Fitting a nanobody to armadillo repeat-containing protein 1

How does a binder hold a mostly helical surface where greasy side chains lie among acids and amides? Covering the greasy ones releases water, which is favorable, but any polar group covered along with them needs a new partner. Our target is armadillo repeat-containing protein 1 from the turkey, Meleagris gallopavo, possibly just one domain of it.

The target sequence: MNSTMSEEPDALSVVNQLRDLAADPLNRRAIVQDQGCLPGLILFLDHPSPPVVHSALLALRYLAECRANREKMKGELGMMLSLQNVIQK

The starting nanobody: QVQLQESGGGLVQAGGSLRLSCTASGRTSFLRAMGWFRQAPGKDREFVAAINLRSGSTDNAGSVKGRFTISRDNAKNTVYLQMNSLKPEDTAVYYCAASLLTGARAPRLYVYWGQGTQVTVSS

Folding the sequences together gives this model.
Amino acid sequence: MNSTMSEEPDALSVVNQLRDLAADPLNRRAIVQDQGCLPGLILFLDHPSPPVVHSALLALRYLAECRANREKMKGELGMMLSLQNVIQK
Amino acid sequence: QVQLQESGGGLVQAGGSLRLSCTASGRTSFLRAMGWFRQAPGKDREFVAAINLRSGSTDNAGSVKGRFTISRDNAKNTVYLQMNSLKPEDTAVYYCAASLLTGARAPRLYVYWGQGTQVTVSS
């Protein structure tokens, strides 16, 4: 049995619930304004499980449909990528 | 996944106090907030109070400000609602709820819900 499968249920459950919340246009501002949700979704993009990555991408796509969110989302992704570059040198 | 269990409801005279408890069990590490909502007959579910599970910061609805205090026992995944100076208009079913977000007041942002506990304040 694959070790990815033994750890997947917790991460998949969380990201699916965030995706489902993000699917409702009324929730999109609140999700992006939360201090941990956007960074967490971005980190899920590096998860080894494809279903987790897929659900995180869909959640981010929903959030970006709200134009008011796009500047904060762009800044958060850029900051995460810059930190990754510094660590890897 | 997450189960929430309320306790502490009951019948109390106006001016009295009750303390509600809510224990979260299951996969609780992803929870960011827990709180309380209430619903009187014929009314919509109303935000009462919430606590940020990471920082301990609290948020109270204006209607209960100064009378209700939310707190947390970090070791037991339990939150409490201390309700003082109770009024007949506080009569409702009180629901514990948990969210993946902080700062949320709208019920649609809470993913997990308890069964509810009746609080009745008699005049």
């Amino acid at each position: 049995m694959n070790s990815t499968m033994s750890e997947e249920p917790d991460a998949l459950s969380v990201v699916n619930q965030l995706r489902d919340l993000a699917a409702d246009p009324l929730n999109r501002r609140a999700i992006v304004q939360d201090q941990g949700c956007l960074p967490g979704l971005i980190l899920f993009l590096d998860h080894p499980s494809p279903p987790v990555v897929h659900s995180a991408l869909l959640a981010l796509r929903y959030l970006a449909e709200c134009r008011a969110n796009r500047e904060k989302m762009k800044g958060e992704l850029g900051m995460m990528l810059s930190l990754q570059n510094v660590i890897q040198k | 996944q997450v189960q929430l269990q309320e306790s502490g409801g009951g019948l109390v005279q106006a001016g009295g106090s009750l303390r509600l408890s809510c224990t979260a069990s299951g996969r609780t590490s992803f929870l960011r907030a827990m709180g309380w909502f209430r619903q009187a007959p014929g009314k919509d579910r109303e935000f009462v109070a919430a606590i940020n599970l990471r920082s301990g910061s609290t948020d109270n609805a204006g209607s209960v400000k100064g009378r209700f205090t939310i707190s947390r026992d970090n070791a037991k995944n339990t939150v409490y609602l201390q309700m003082n100076s109770l009024k007949p208009e506080d009569t409702a079913v009180y629901y514990c709820a948990a969210s993946l977000l902080t700062g949320a007041r709208a019920p649609r942002l809470y993913v997990y819900w308890g069964q509810g506990t009746q609080v009745t304040v008699s005049s």

Numbering runs sequentially along each chain, not by an antibody scheme. Every structure here, and every verdict on binding, is computed rather than measured. Each step alters the parent, the best design so far.

Is predicted binding better after F30L, in the binder's CDR1 loop? No, it is worse. Leucine keeps the greasiness but loses the aromatic ring. Neither the starting design nor this variant docks convincingly, so we have no contacts to explain the loss.

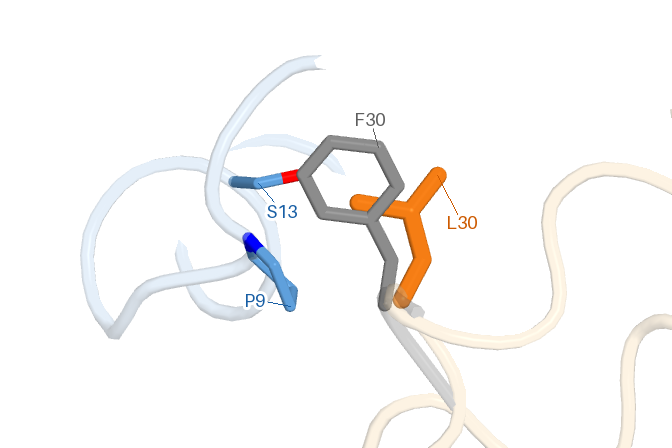
F30L near target Pro9 and Ser13, with the old binder laid onto the new pose; the old side chain is gray, the new one orange and target residues blue. Here and below, any dashes link polar atoms that lie close in one sampled model; the description keeps to bonds found in a majority of the models.

What is the net effect of R32L in CDR1 together with R108I in CDR3? A predicted loss. Two positive charges give way to hydrocarbon, but the placement remains uncertain and we cannot divide the blame.

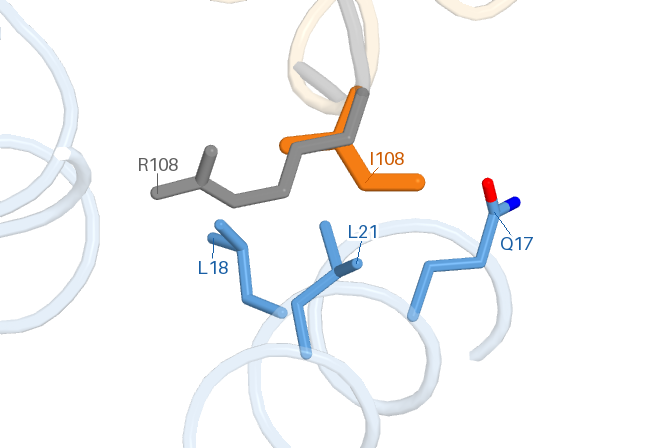
R108I near target Gln17, Leu18 and Leu21, with the old binder laid onto the new pose.

Estimate whether L101R, in CDR3, improves, impairs or maintains binding. It likely impairs it. This time hydrocarbon gives way to a charge, again with no trustworthy model of the contacts.

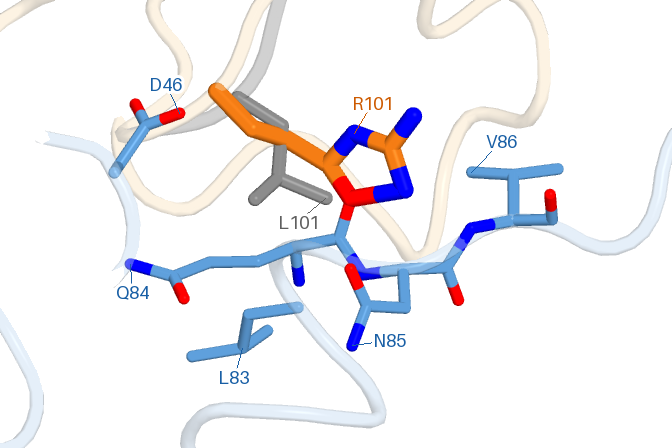
L101R near target Asp46 and Leu83 through Val86, with the old binder laid onto the new pose.

Is the L101K variant going to bind worse? Yes, by the prediction. It too lacks a reliable placement. With both lysine and arginine falling short of leucine, we may suspect that this position prefers a nonpolar group.

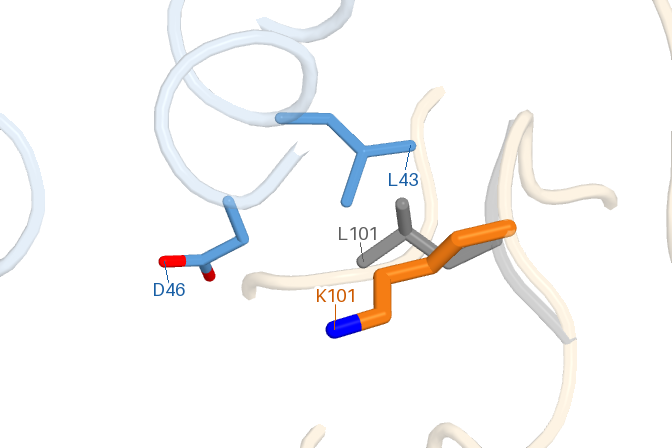
L101K near target Leu43 and Asp46, with the old binder laid onto the new pose.

Would L100Y, next door in CDR3, tighten or loosen the grip? Tighten it, the model says. A credible complex appears, with the binder's Tyr100 lying against target Val14 and Gln17. A broad ring with a polar tip plausibly suits that mixed pair. This variant becomes the parent.

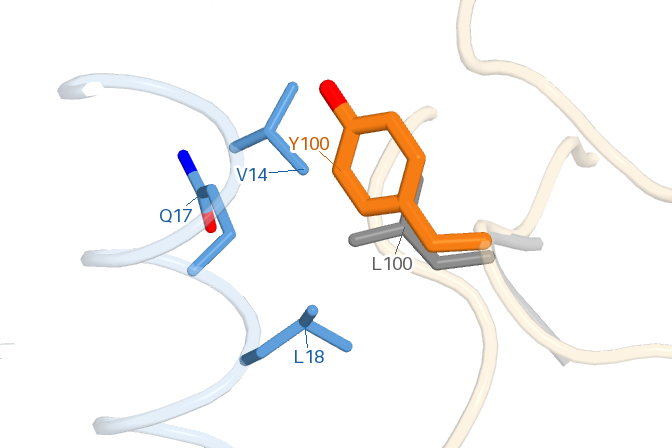
L100Y with target Val14, Gln17 and Leu18.

Is binding better after S29L in CDR1? No, it is predicted to be worse. The binder's Ser29 has no lasting contact with the target, yet with leucine there the docking becomes uncertain. The contacts do not tell us why, and serine stays.

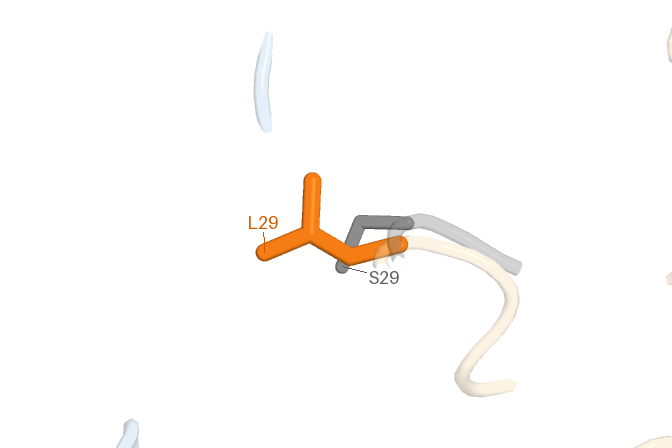
S29L, with no target residue close enough to be drawn.

What is the net effect of pairing F30V in CDR1 with L101D in CDR3? A large predicted loss. In the parent, Phe30 rests on target Asp10 and Val14, and Leu101 on target Ile31, Asp34 and Cys37. The variant has no dependable binding position. Valine may be too short, and aspartate would bring a negative charge to a greasy patch beside another acid, but either substitution could be responsible.

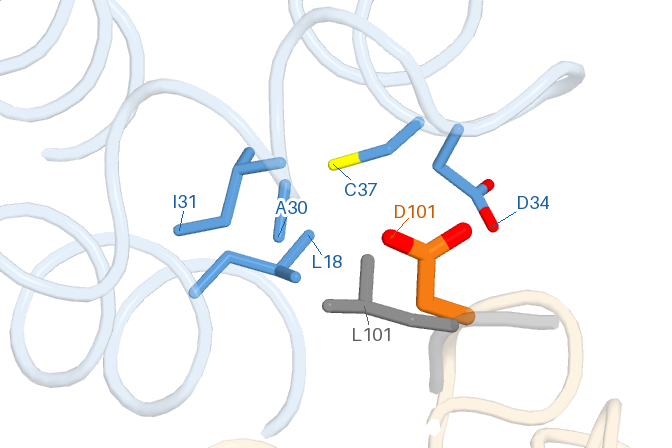
L101D among target Leu18, Ala30, Ile31, Asp34 and Cys37, with the variant laid onto the earlier design's pose.

Does T102S, in CDR3, improve, impair or maintain binding? It likely maintains it. Threonine and serine both hydrogen-bond to target Asp34 through backbone and side chain, so the methyl group seems dispensable. With nothing gained, the parent keeps threonine.

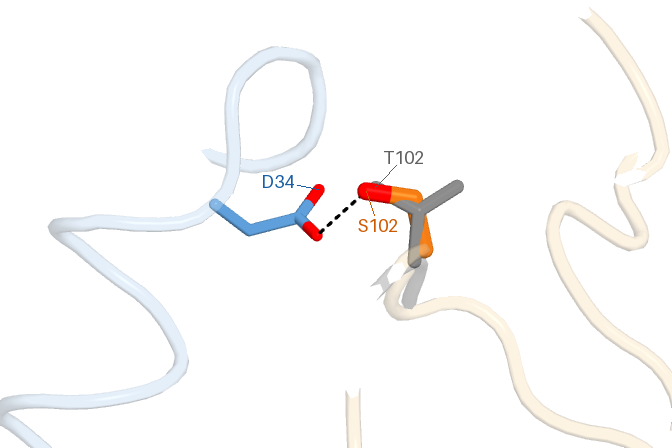
T102S with target Asp34.

Is the Y112N variant, altered at the end of CDR3, going to bind worse? No, it is predicted to bind better. Tyrosine only grazes target Ser13 and Gln17, and asparagine grazes just Gln17. The gains come elsewhere: the binder's Tyr100 now hydrogen-bonds to target Gln17, while its Leu101 and Leu109 reach target Ala30. Perhaps removing a bulky ring lets the loop settle. We carry Asn112 forward.

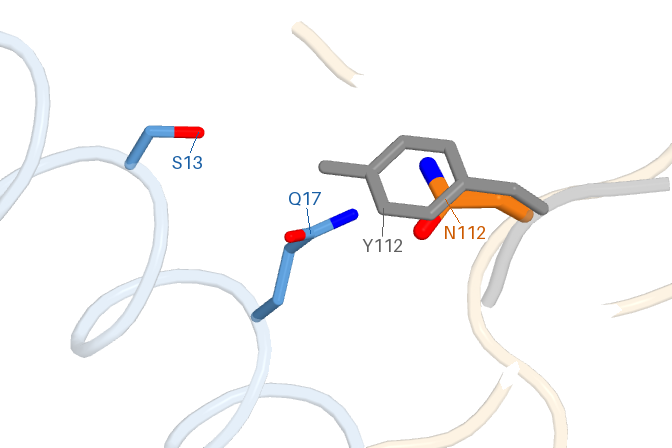
Y112N with target Ser13 and Gln17.

Would F30Y in CDR1, with L109K in CDR3, tighten or loosen the grip? Loosen it greatly, in the prediction. The parent's Phe30 touches target Met1 and Val14, and its Leu109 lies on target Asn27 and Ala30. The variant no longer docks reliably. Both substitutions add polar groups where hydrocarbon was packing, which may be costly, though we cannot separate their effects.

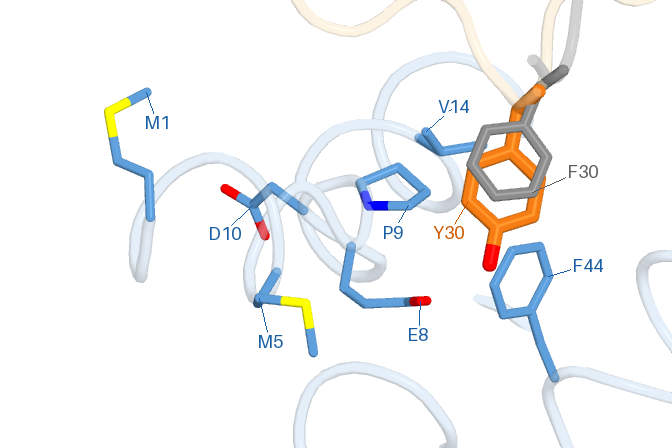
F30Y with target Met1, Met5, Glu8, Pro9, Asp10, Val14 and Phe44.

Is predicted binding better after Y100L, which restores the original CDR3 residue? Not better; it is about unchanged. The binder's Tyr100 touches target Met1, Val14, Gln17 and Leu18 and hydrogen-bonds to Gln17, whereas leucine keeps only Leu18. The lost contacts do not explain the tie. Perhaps the loop depends less on the ring once Asn112 is present. Tyrosine stays.

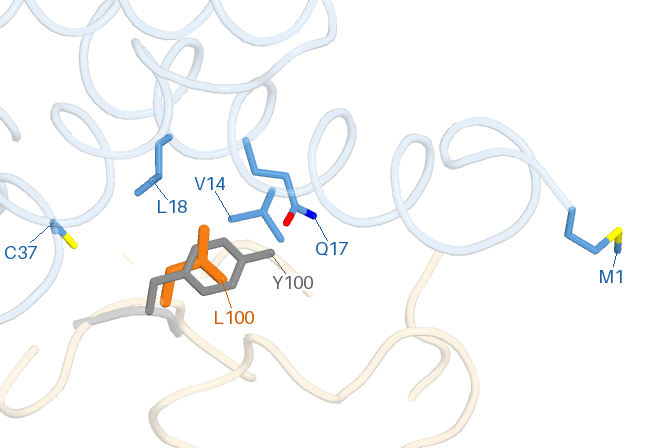
Y100L with target Met1, Val14, Gln17, Leu18 and Cys37.

What is the net effect of T102R in CDR3? A large predicted loss. The parent's Thr102 holds target Asp34 through a backbone hydrogen bond, and with arginine the model finds no secure placement. Opposite charges might look attractive, but since serine is tolerated here, the likely need is for a small residue that lets the backbone come close.

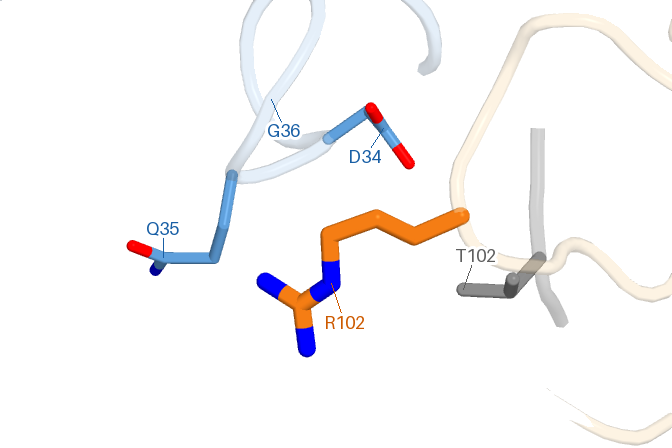
T102R with target Asp34, Gln35 and Gly36.

Estimate whether M34V in CDR1, combined with R54S in CDR2, improves, impairs or maintains binding. It likely improves it. Neither binder position keeps in touch with the target, before or after, so the contacts offer no explanation. An indirect effect on loop shape or charge is possible, and both substitutions enter the parent with the credit undivided.

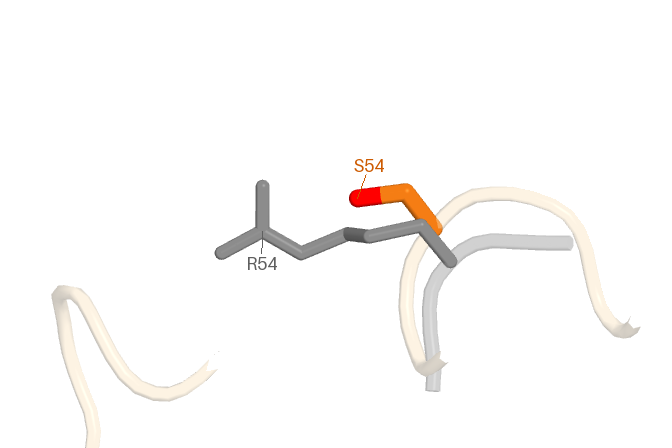
R54S, with no target residue close enough to be drawn.

Is the R27K variant, altered in CDR1, going to bind worse? No, about equally in the model. Either side chain lies against target Asp10 and forms a salt bridge with it, suggesting that the charge matters more than the group carrying it. The parent keeps arginine.

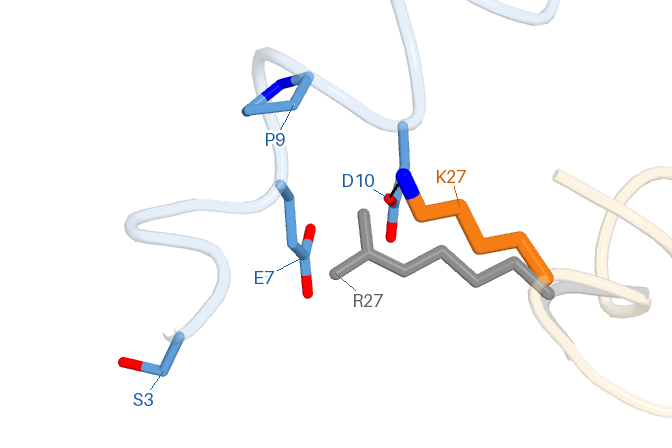
R27K with target Ser3, Glu7, Pro9 and Asp10.

Would S29L in CDR1, tried on the present parent, tighten or loosen the grip? Tighten it, by the prediction. Where serine stays clear of the target, leucine brushes target Asp10 and Val14, and the binder's Asn112 gains a hydrogen bond to target Gln17. Such light contact is a thin explanation, and a small shift in seating may contribute. The same substitution lost earlier, so its value evidently depends on the rest of the binder. We now keep it.

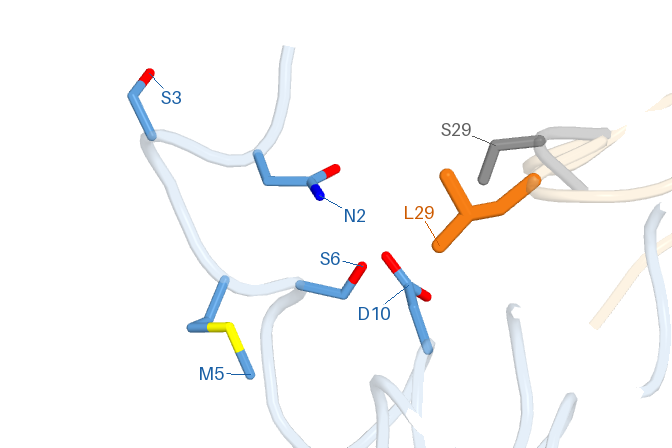
S29L with target Asn2, Ser3, Met5, Ser6 and Asp10.

Is binding better after L109F in CDR3? No, it is predicted to be far worse. The parent's Leu109 fits against target Asn27 and Ala30, while the phenylalanine variant has no convincing fit. Both residues are greasy, so the larger, rigid ring is probably the wrong shape for this space.

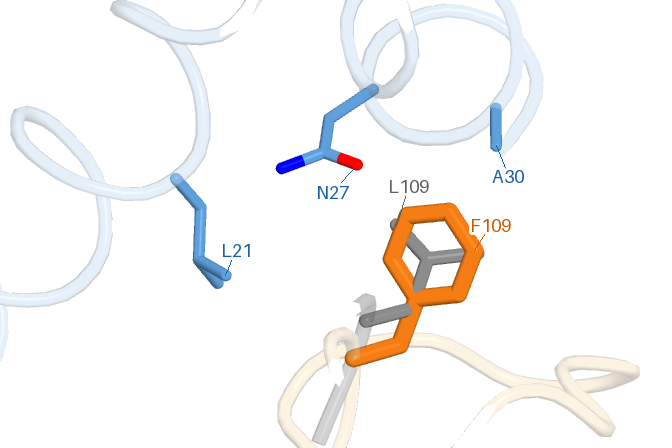
L109F with target Leu21, Asn27 and Ala30.

The best design overall carries S29L, M34V, R54S, L100Y and Y112N. It has a confidently modelled interface and is predicted to bind far better than the start.

Its sequence: QVQLQESGGGLVQAGGSLRLSCTASGRTLFLRAVGWFRQAPGKDREFVAAINLSSGSTDNAGSVKGRFTISRDNAKNTVYLQMNSLKPEDTAVYYCAASYLTGARAPRLYVNWGQGTQVTVSS

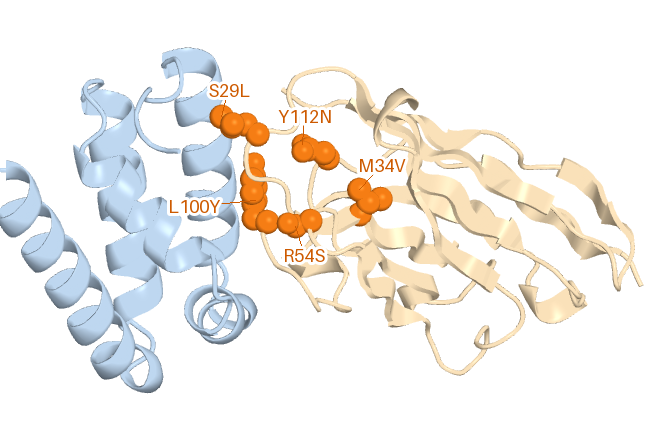
The final complex, with the target pale blue, the binder pale orange and side chains that differ from the start as orange spheres.

So what does this target want? The predictions favor a hydrophobic center supplied by CDR3 and CDR1. The binder's Leu101 covers target Ala30, Ile31, Asp34 and Cys37, its Leu109 meets target Asn27 and Ala30, and its Val111 meets target Gln17 and Leu21. Binder Phe30 lies on target Val14 and Phe44. Binder Tyr100 spans target Val14, Gln17 and Leu18, although leucine does about as well there once Asn112 is present.

Around that center, they favor matched polar partners. Target Asp10 takes arginine or lysine at binder position 27. Target Asp34 takes a salt bridge from binder Arg32 and a backbone hydrogen bond from a small residue at 102, threonine or serine. Binder Arg108 rests on target Leu26 and hydrogen-bonds to target Asn27, while binder Tyr100 and Asn112 both hydrogen-bond to target Gln17.

On the binder, the predictions argue against charge at 101, arginine at 102, phenylalanine at 109, and making Arg32 and Arg108 both greasy. No variant replacing Phe30 is favored, though most carry a second substitution. Positions at the rim, such as 29, are best judged afresh on each new parent.